Fitting a minibinder to a helix-turn-helix transcriptional regulator

The surface this binder covers is a mostly helical face of a helix-turn-helix transcriptional regulator, where aliphatic and aromatic side chains lie among polar and charged ones. The binder is a 63-residue miniprotein with four helices.

Target sequence: MSYTEEQIIETIPIARPVLEQIAHKWSILILTFLCEEPKRFNALRRRLDGITQKALTEALRRLERNGLVERHVTTTSPIAVVYSITPLGRTLREPFQALYAWAIEHQAELARAQRRFDENDPSALADSDDEARPLAAASARG

Starting binder: PSELMQRFIAAAVRGDVEEAIRLAQLMRRNGSADQEDEDQIWVLVWLFFSEEQRRRFREAMAQ

Modelled complex:
Amino acid sequence: MSYTEEQIIETIPIARPVLEQIAHKWSILILTFLCEEPKRFNALRRRLDGITQKALTEALRRLERNGLVERHVTTTSPIAVVYSITPLGRTLREPFQALYAWAIEHQAELARAQRRFDENDPSALADSDDEARPLAAASARG
Amino acid sequence: PSELMQRFIAAAVRGDVEEAIRLAQLMRRNGSADQEDEDQIWVLVWLFFSEEQRRRFREAMAQ
């Protein structure tokens, strides 16, 4: 997919808020479980261990506002509010898959970076000579 | 992640539904999957399995 410079500049203000909303920590799990089947609020909450009612309400509103999830009332008894993933929401599978594949492929490198950062925690390094231990990151100045 | 979870991730990424089912059932039987592992299993199933493979996985896990 290719964009002119003008199109890129005009797109950033629209895309950034959407990307921020769908990157909230519950979004991928909500889409995952709604892809199985439409679900009522409480059924979805039971699958999302640790989510509060307020957090789920807010997450569903954001997803609905962006056209990724649809809220509707069943016409059969008992009448219920049900949420379902939309066709637009299903298109997020590929971007999420690409991000997950990247993270899986680089997991060892990511783990090493996290360990190096954690080992340089100032509280853990309090007994070390600061001048003798400049850290390995290319941009680090120690 | 645990050794079993690492093997599950590999099976999911390569689309090996039968091995993924076997490993998920093993982790459930052993009690070795915490809630984070369970969430990750379903995300991986959504992201890496076709609709048919997802159906097979769901059916196998619904005991």

Every structure and every verdict on binding here comes from a prediction, not a measurement.

At the start, the binder's third helix makes most of the contact, laying Trp42, Val43, Trp46, Leu47 and Phe48 against the target. Each round makes substitutions in the current lead, meaning the best binder so far, and is judged against it.

1. Q: Plainly put, is V13K/V17A/V43I predicted to help or harm binding? A: To help, and the variant becomes the current lead. In the binder's third helix, Val43 rests against target Ile28 and Tyr100, and the larger Ile43 also reaches Leu29. In its first helix, Val13 only grazes target Ile104, whereas Lys13 forms a salt bridge with target Glu105. Binder position 17 has no lasting contact either way. Fuller hydrophobic packing and the new charge pair may both contribute.

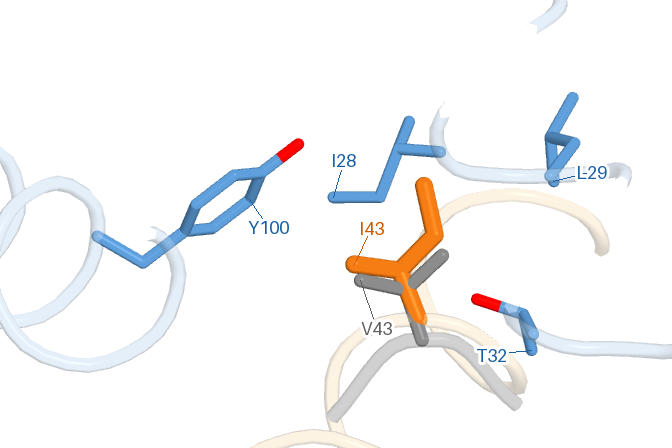
V43I, with the old side chain in gray, the new one in orange, and target Ile28, Leu29, Thr32 and Tyr100 in blue. In every panel, a dashed line is a polar contact in that particular model; a bond that most other predictions lack is treated as absent in the text.

2. Q: Is I43A/F49Q expected to increase affinity for the target? A: No; a large decrease is expected, and the variant cannot be placed reliably. Alanine lacks most of the side chain that binder Ile43 sets against target Ile28, Leu29 and Tyr100, so it probably leaves a hollow. Binder Phe49, in a loop, has a backbone hydrogen bond to target Arg93, and glutamine there may add to the loss.

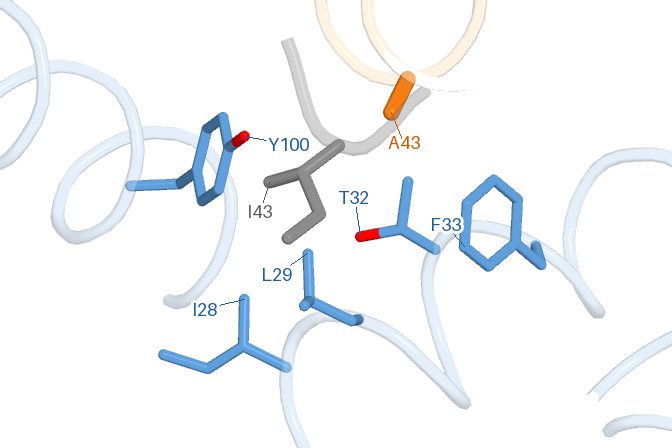
I43A, with target Ile28, Leu29, Thr32, Phe33 and Tyr100.

3. Q: How does L26E/F49L compare with the current lead in predicted affinity? A: It outperforms the lead and takes its place. Binder position 26, in the second helix, has no settled contact as leucine or glutamate, and Leu49 keeps the backbone hydrogen bond that Phe49 makes with target Arg93. The contacts do not explain the gain.

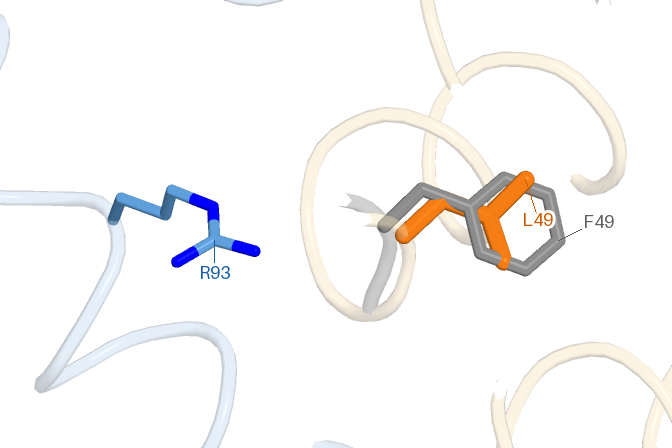
F49L, with target Arg93.

4. Q: Hypothetically, would I43V/R54L make binding worse or better? A: Worse, by prediction. Leucine at binder position 54, in the fourth helix, removes a positive charge close to target Arg93 but gains no contact. Binder Val43 meets the same target residues as isoleucine: Ile28, Leu29 and Tyr100. The smaller side chain may fill that space less snugly, though either substitution could be responsible.

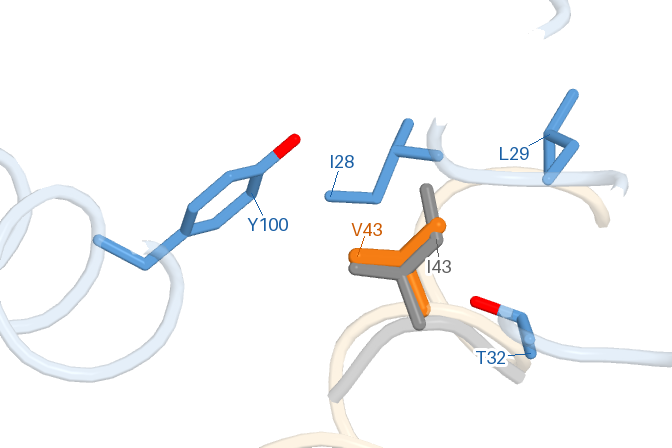
I43V, with target Ile28, Leu29, Thr32 and Tyr100.

5. Q: Does R7Q/N30Q/E36D help or harm modelled binding? A: It harms it. These positions lie in the binder's first, second and third helices respectively, and none holds a consistent contact with the target before or after. The interface offers no clear reason for the decline.

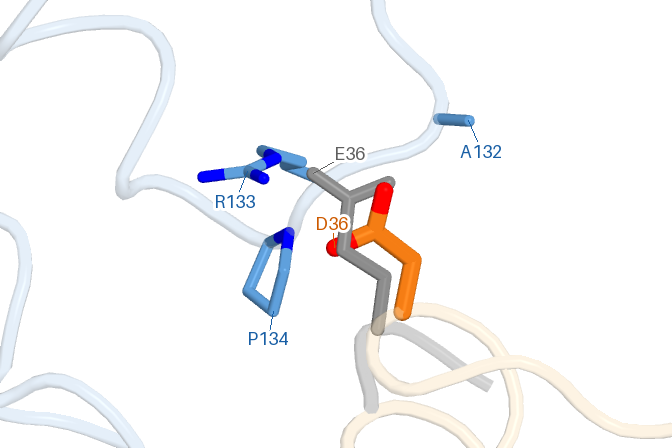
E36D, with target Ala132, Arg133 and Pro134.

6. Q: Should we expect F48Y/R54N/R58M to raise affinity? A: No; a steep drop is expected, with no dependable bound arrangement. Binder Phe48 nestles against target Gln97, Tyr100, Ala101 and Ile104, where tyrosine's hydroxyl may be hard to accommodate. The binder also gives up Arg58, which leans on target Glu36. Any relief from removing binder Arg54 near target Arg93 is evidently too small to compensate.

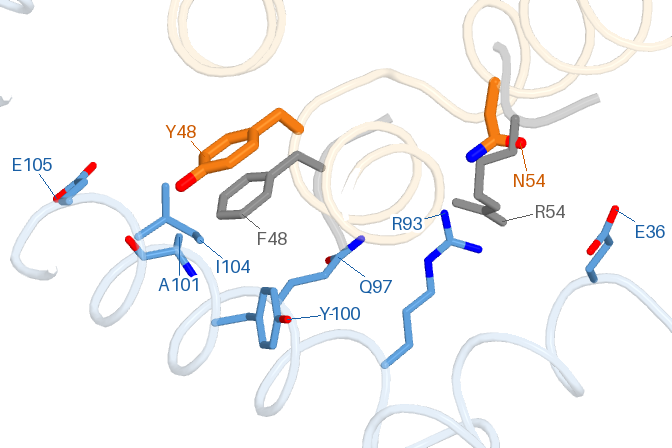
F48Y/R54N, with target Glu36, Arg93, Gln97, Tyr100, Ala101 and Ile104.

7. Q: Where does I9M/D39I/L44I stand against the current lead in predicted affinity? A: It falls far short. Binder Met9 touches target Ile104, as Ile9 does. In the binder's third helix, Ile39 keeps aspartate's contact with target Leu29 and adds Trp26, while Ile44 settles on target Tyr100, which leucine only brushes. Elsewhere, binder Glu36 gains a salt bridge to target Lys25, and binder Gln35 loses target Asp49. These shifts suggest a differently seated helix, but they do not account for so large a loss.

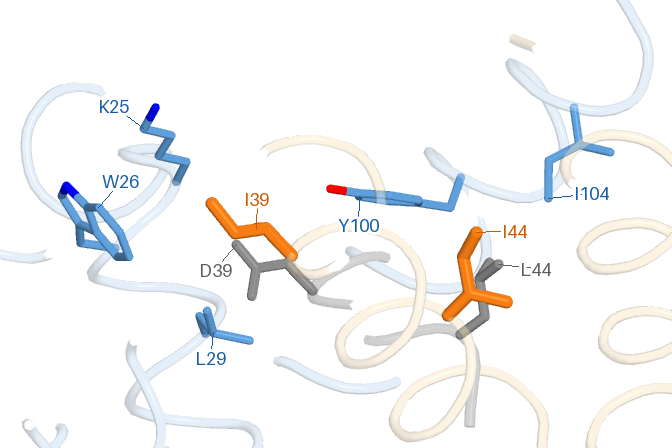
D39I/L44I, with target Lys25, Trp26, Leu29, Tyr100 and Ile104.

8. Q: Would P1L/W42L/W46D make this a worse binder or a better one? A: Far worse, according to the prediction, which finds no convincing fit. Binder Trp46 spreads across target Ile28, Leu31, Thr32, Cys35, Arg93 and Phe96, and binder Trp42 lies against target Phe33. Replacing a broad ring with a small, charged aspartate probably strips away much of this packing, and the smaller Leu42 may compound that. Binder Pro1 has no regular target partner.

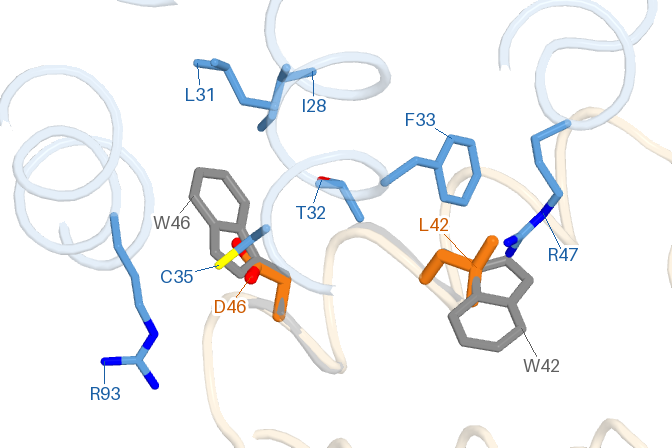
W42L/W46D laid onto the earlier design's pose, with target Ile28, Leu31, Thr32, Phe33, Cys35 and Arg93.

9. Q: In plain terms, does Q40M/R54M help or harm? A: It greatly harms predicted binding and leaves the binder's placement uncertain. In the current lead, binder Gln40 only skims target Tyr100, and binder Arg54 sits near the like charge of target Arg93. Methionine looks harmless at either site, so these contacts leave the result unexplained.

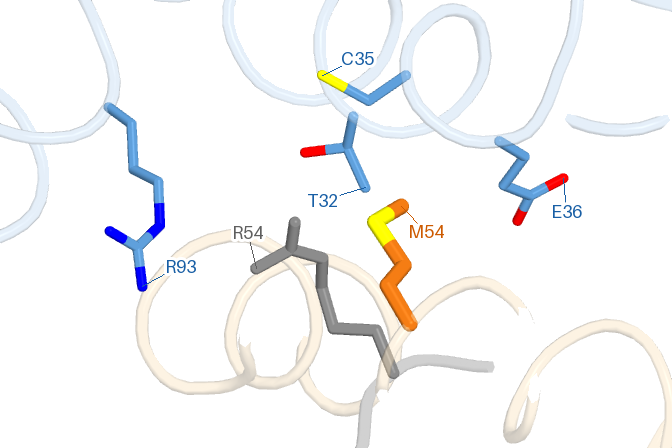
R54M, with target Thr32, Cys35, Glu36 and Arg93.

10. Q: Is L47M/F48K/L49Q expected to strengthen binding? A: No; much weaker binding is expected, and no trustworthy complex emerges. Binder Leu47 fits against target Arg93, Phe96, Gln97 and Tyr100, with backbone hydrogen bonds to Arg93 and Gln97. Binder Phe48 extends the packing to target Ala101 and Ile104, and binder Leu49 also has a backbone bond to target Arg93. Burying lysine's charge here is plausibly costly, but the three effects cannot be separated.

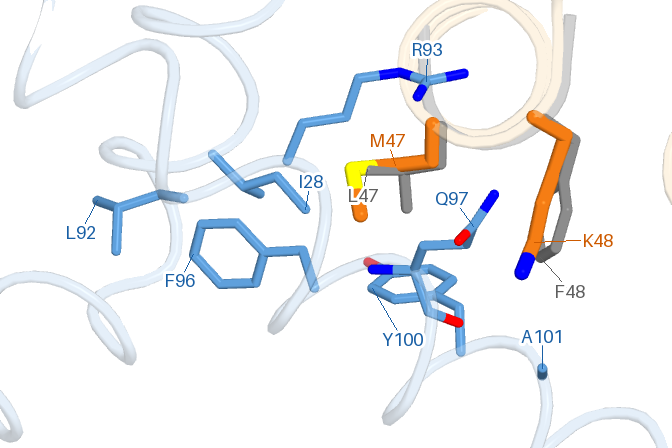
L47M/F48K laid onto the earlier design's pose, with target Arg93, Phe96, Gln97, Tyr100 and Ala101.

11. Q: How does the computed affinity of K13Y/E18D/Q40H compare with the current lead's? A: It falls short. Binder Tyr13 rests on target Ala101, as Lys13 now does, and binder position 18 stays out of contact. Binder His40 turns glutamine's faint touch on target Tyr100 into packing and a hydrogen bond. Around it, binder Ile43 and Leu47 lose that tyrosine, Leu44 gains it, and Ile9 moves to it from target Ile104. The new bond may come at the price of more useful packing.

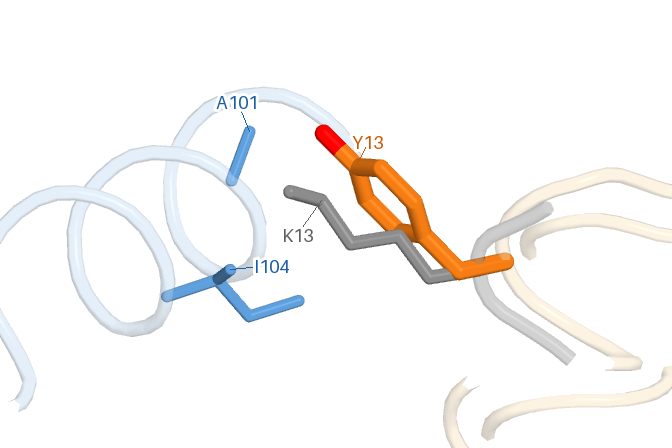
K13Y, with target Ala101 and Ile104.

12. Q: Suppose the binder carries A10Y/E36D: is binding worse or better? A: Neither, as modelled, so the current lead stays. Tyr10, in the binder's first helix, reaches target Ile104, which alanine does not, while binder position 36 remains without a stable partner. The extra contact brings no evident net benefit.

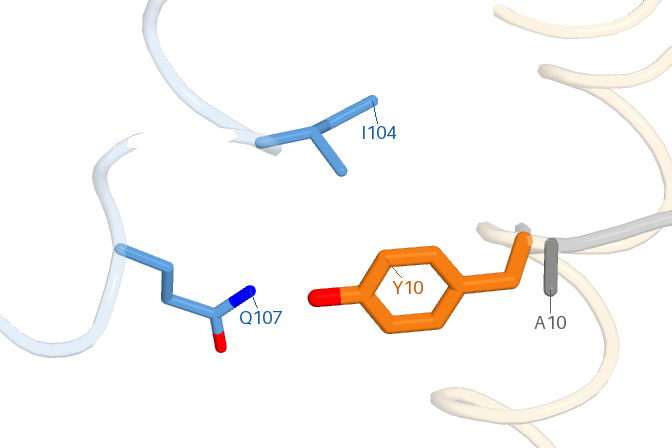
A10Y, with target Ile104 and Gln107.

13. Q: Is P1Q/F48E a help or a harm to binding? A: A severe harm is predicted, with no well-defined position on the target. Glutamate puts a negative charge where the ring of binder Phe48 meets target Gln97, Tyr100, Ala101 and Ile104. Removing water from a carboxylate is costly, so F48E is the likelier cause, especially as binder Pro1 has no lasting contact.

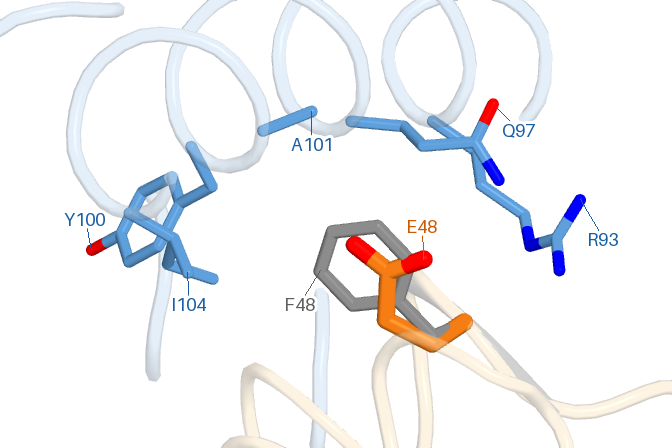
F48E laid onto the earlier design's pose, with target Arg93, Gln97, Tyr100, Ala101 and Ile104.

14. Q: Is an increase in affinity expected from D39Q/I43Y/R54K? A: No; a large decrease is expected, and the bound geometry is unresolved. Tyrosine may be too bulky for the space binder Ile43 occupies among target Ile28, Leu29 and Tyr100. The round also replaces binder Asp39, which touches target Leu29, while R54K preserves the positive charge that the lead holds near target Arg93.

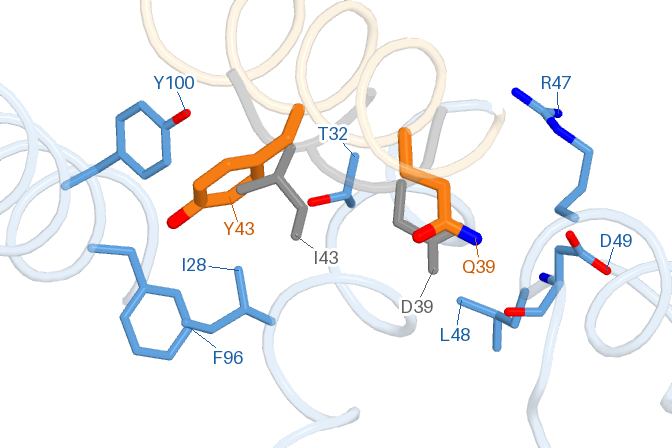
D39Q/I43Y, with target Ile28, Thr32, Arg47, Asp49, Phe96 and Tyr100.

15. Q: How does A10Y/E38K/R55K fare against the current lead in predicted affinity? A: It outperforms the lead, and all three substitutions carry forward. None of these binder positions has a persistent target contact before or after, not even Tyr10, which reaches target Ile104 in round 12. E38K makes the binder less negative, so a longer-range effect is possible, but direct contacts supply no explanation.

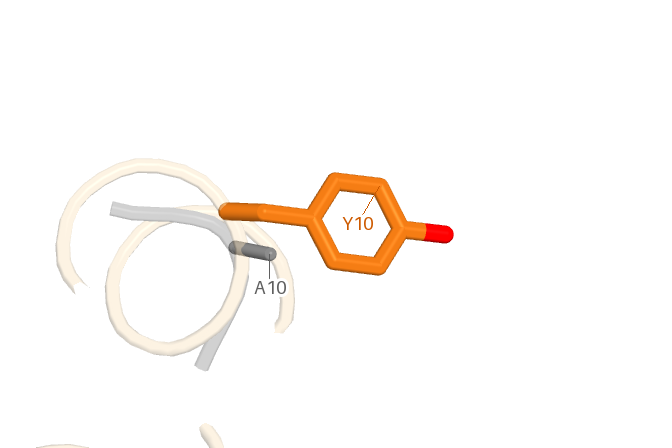
A10Y, with no target residue near enough to be drawn.

16. Q: Would K13E/L44I leave binding worse or better? A: Worse, in the prediction. Binder Lys13 now lies along target Ala101 and Ile104, and glutamate scarcely reaches either. Binder position 44 just brushes target Tyr100 and Ile104 with either side chain. Losing lysine's long hydrocarbon stem or reversing its charge could explain the decline, although L44I may contribute.

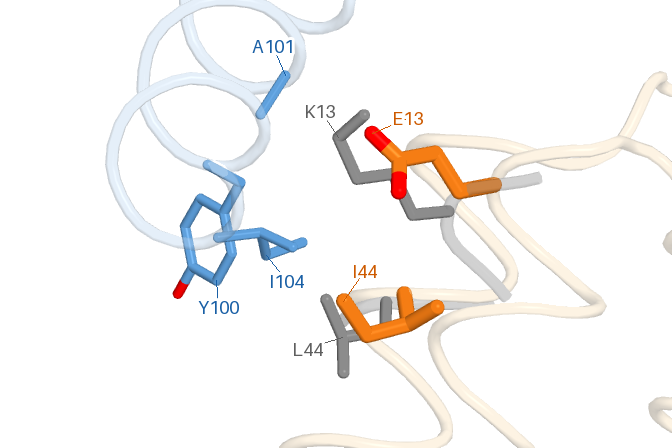
K13E/L44I, with target Tyr100, Ala101 and Ile104.

17. Q: Simply put, does K13R/I43L/L47T help or harm? A: It harms computed binding badly, and no reliable fit is found. Threonine is shorter and more polar than binder Leu47, and probably covers target Phe96 and Tyr100 poorly. The milder substitutions also alter contact residues, since binder Lys13 meets target Ala101 and Ile104, and binder Ile43 meets target Ile28, Leu29 and Tyr100.

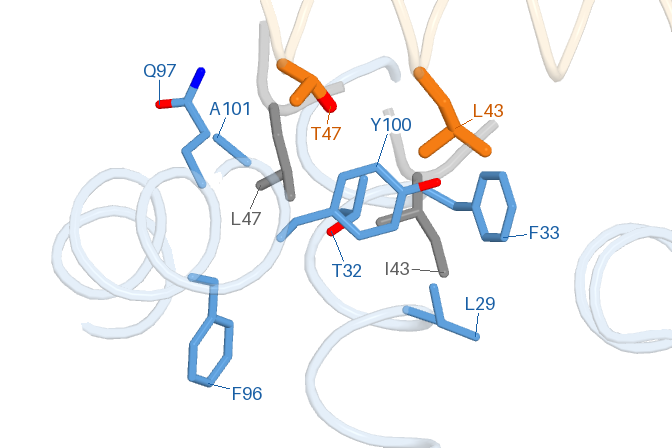
I43L/L47T, with target Leu29, Thr32, Phe33, Phe96, Gln97 and Tyr100.

18. Q: Is L44Y/F48Q/R54M expected to improve affinity? A: No; a sharp fall is expected, without a credible bound structure. Glutamine is uncharged, but it lacks the flat nonpolar face that binder Phe48 offers target Gln97, Tyr100, Ala101 and Ile104. Tyrosine may crowd the spot where binder Leu44 lightly touches target Tyr100 and Ile104. R54M, near target Arg93, also features in the large loss of round 9.

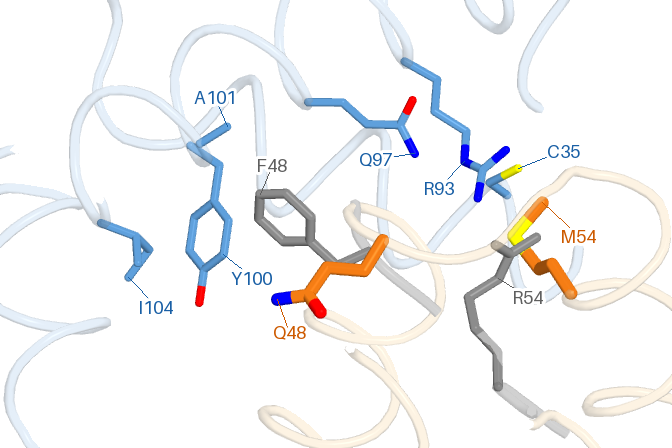
F48Q/R54M, with target Cys35, Arg93, Gln97, Tyr100, Ala101 and Ile104.

19. Q: How does Q6V/L47H compare with the current lead in modelled affinity? A: It falls far short, and where it would sit is unclear. Valine cannot reproduce a side-chain hydrogen bond, and binder Gln6, in the first helix, is hydrogen-bonded to target Gln107. Histidine brings a polar ring to the place where binder Leu47 tucks against target Arg93, Phe96, Gln97 and Tyr100. Both changes plausibly hurt.

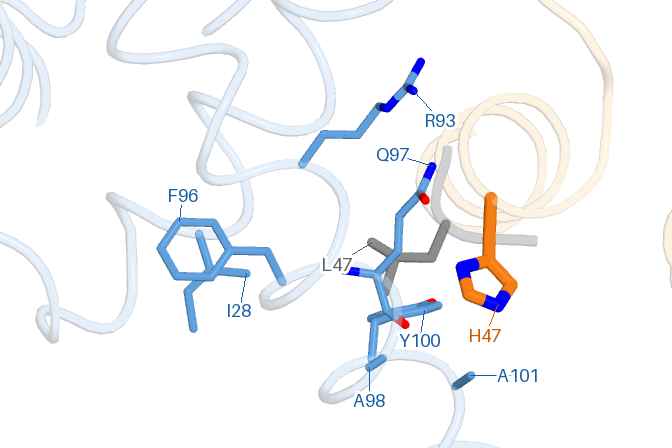
L47H, with target Ile28, Arg93, Phe96, Gln97 and Tyr100.

The best design overall is the lead from round 15, which carries A10Y/V13K/V17A/L26E/E38K/V43I/F49L/R55K and is predicted to bind far better than the starting binder.

Final binder: PSELMQRFIYAAKRGDAEEAIRLAQEMRRNGSADQEDKDQIWILVWLFLSEEQRKRFREAMAQ

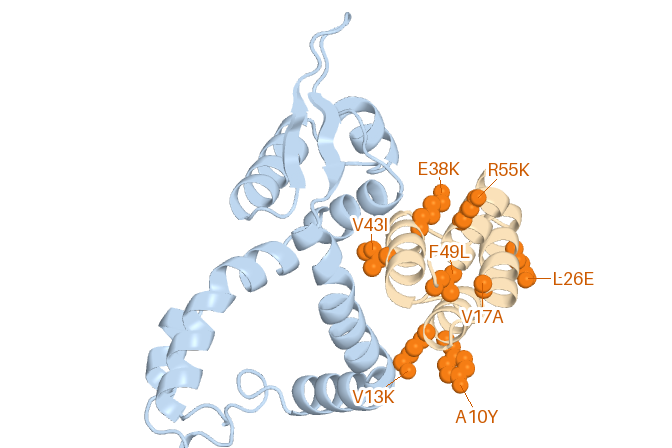
The whole final complex, with the target in pale blue, the binder in pale orange, and side chains that differ from the start as orange spheres.

For this target, the predictions favor a helix with a closely fitted hydrophobic face. On the binder, that means tryptophan at 42 for target Phe33, tryptophan at 46 for the patch around target Leu31 and Phe96, and isoleucine at 43 for target Ile28, Leu29 and Tyr100. Binder Leu47 and Phe48 cover the target helix from Arg93 to Ile104, while backbone hydrogen bonds from binder positions 46, 47 and 49 engage target Arg93.

At the edge, the favored design sets binder Ile9 and the long side chain of Lys13 against target Ile104, binder Gln6 within hydrogen-bonding reach of target Gln107, and binder Arg58 against target Glu36. It also keeps binder Arg54, since every variant replacing it does worse despite the nearby like charge.

The predictions disfavor charged or more polar replacements at binder positions 46 to 48, and smaller, bulkier or differently branched side chains at 43. Because substitutions always come in groups, these preferences are inferences. A new contact does not guarantee better predicted binding, and the improved variants all preserve the central hydrophobic face.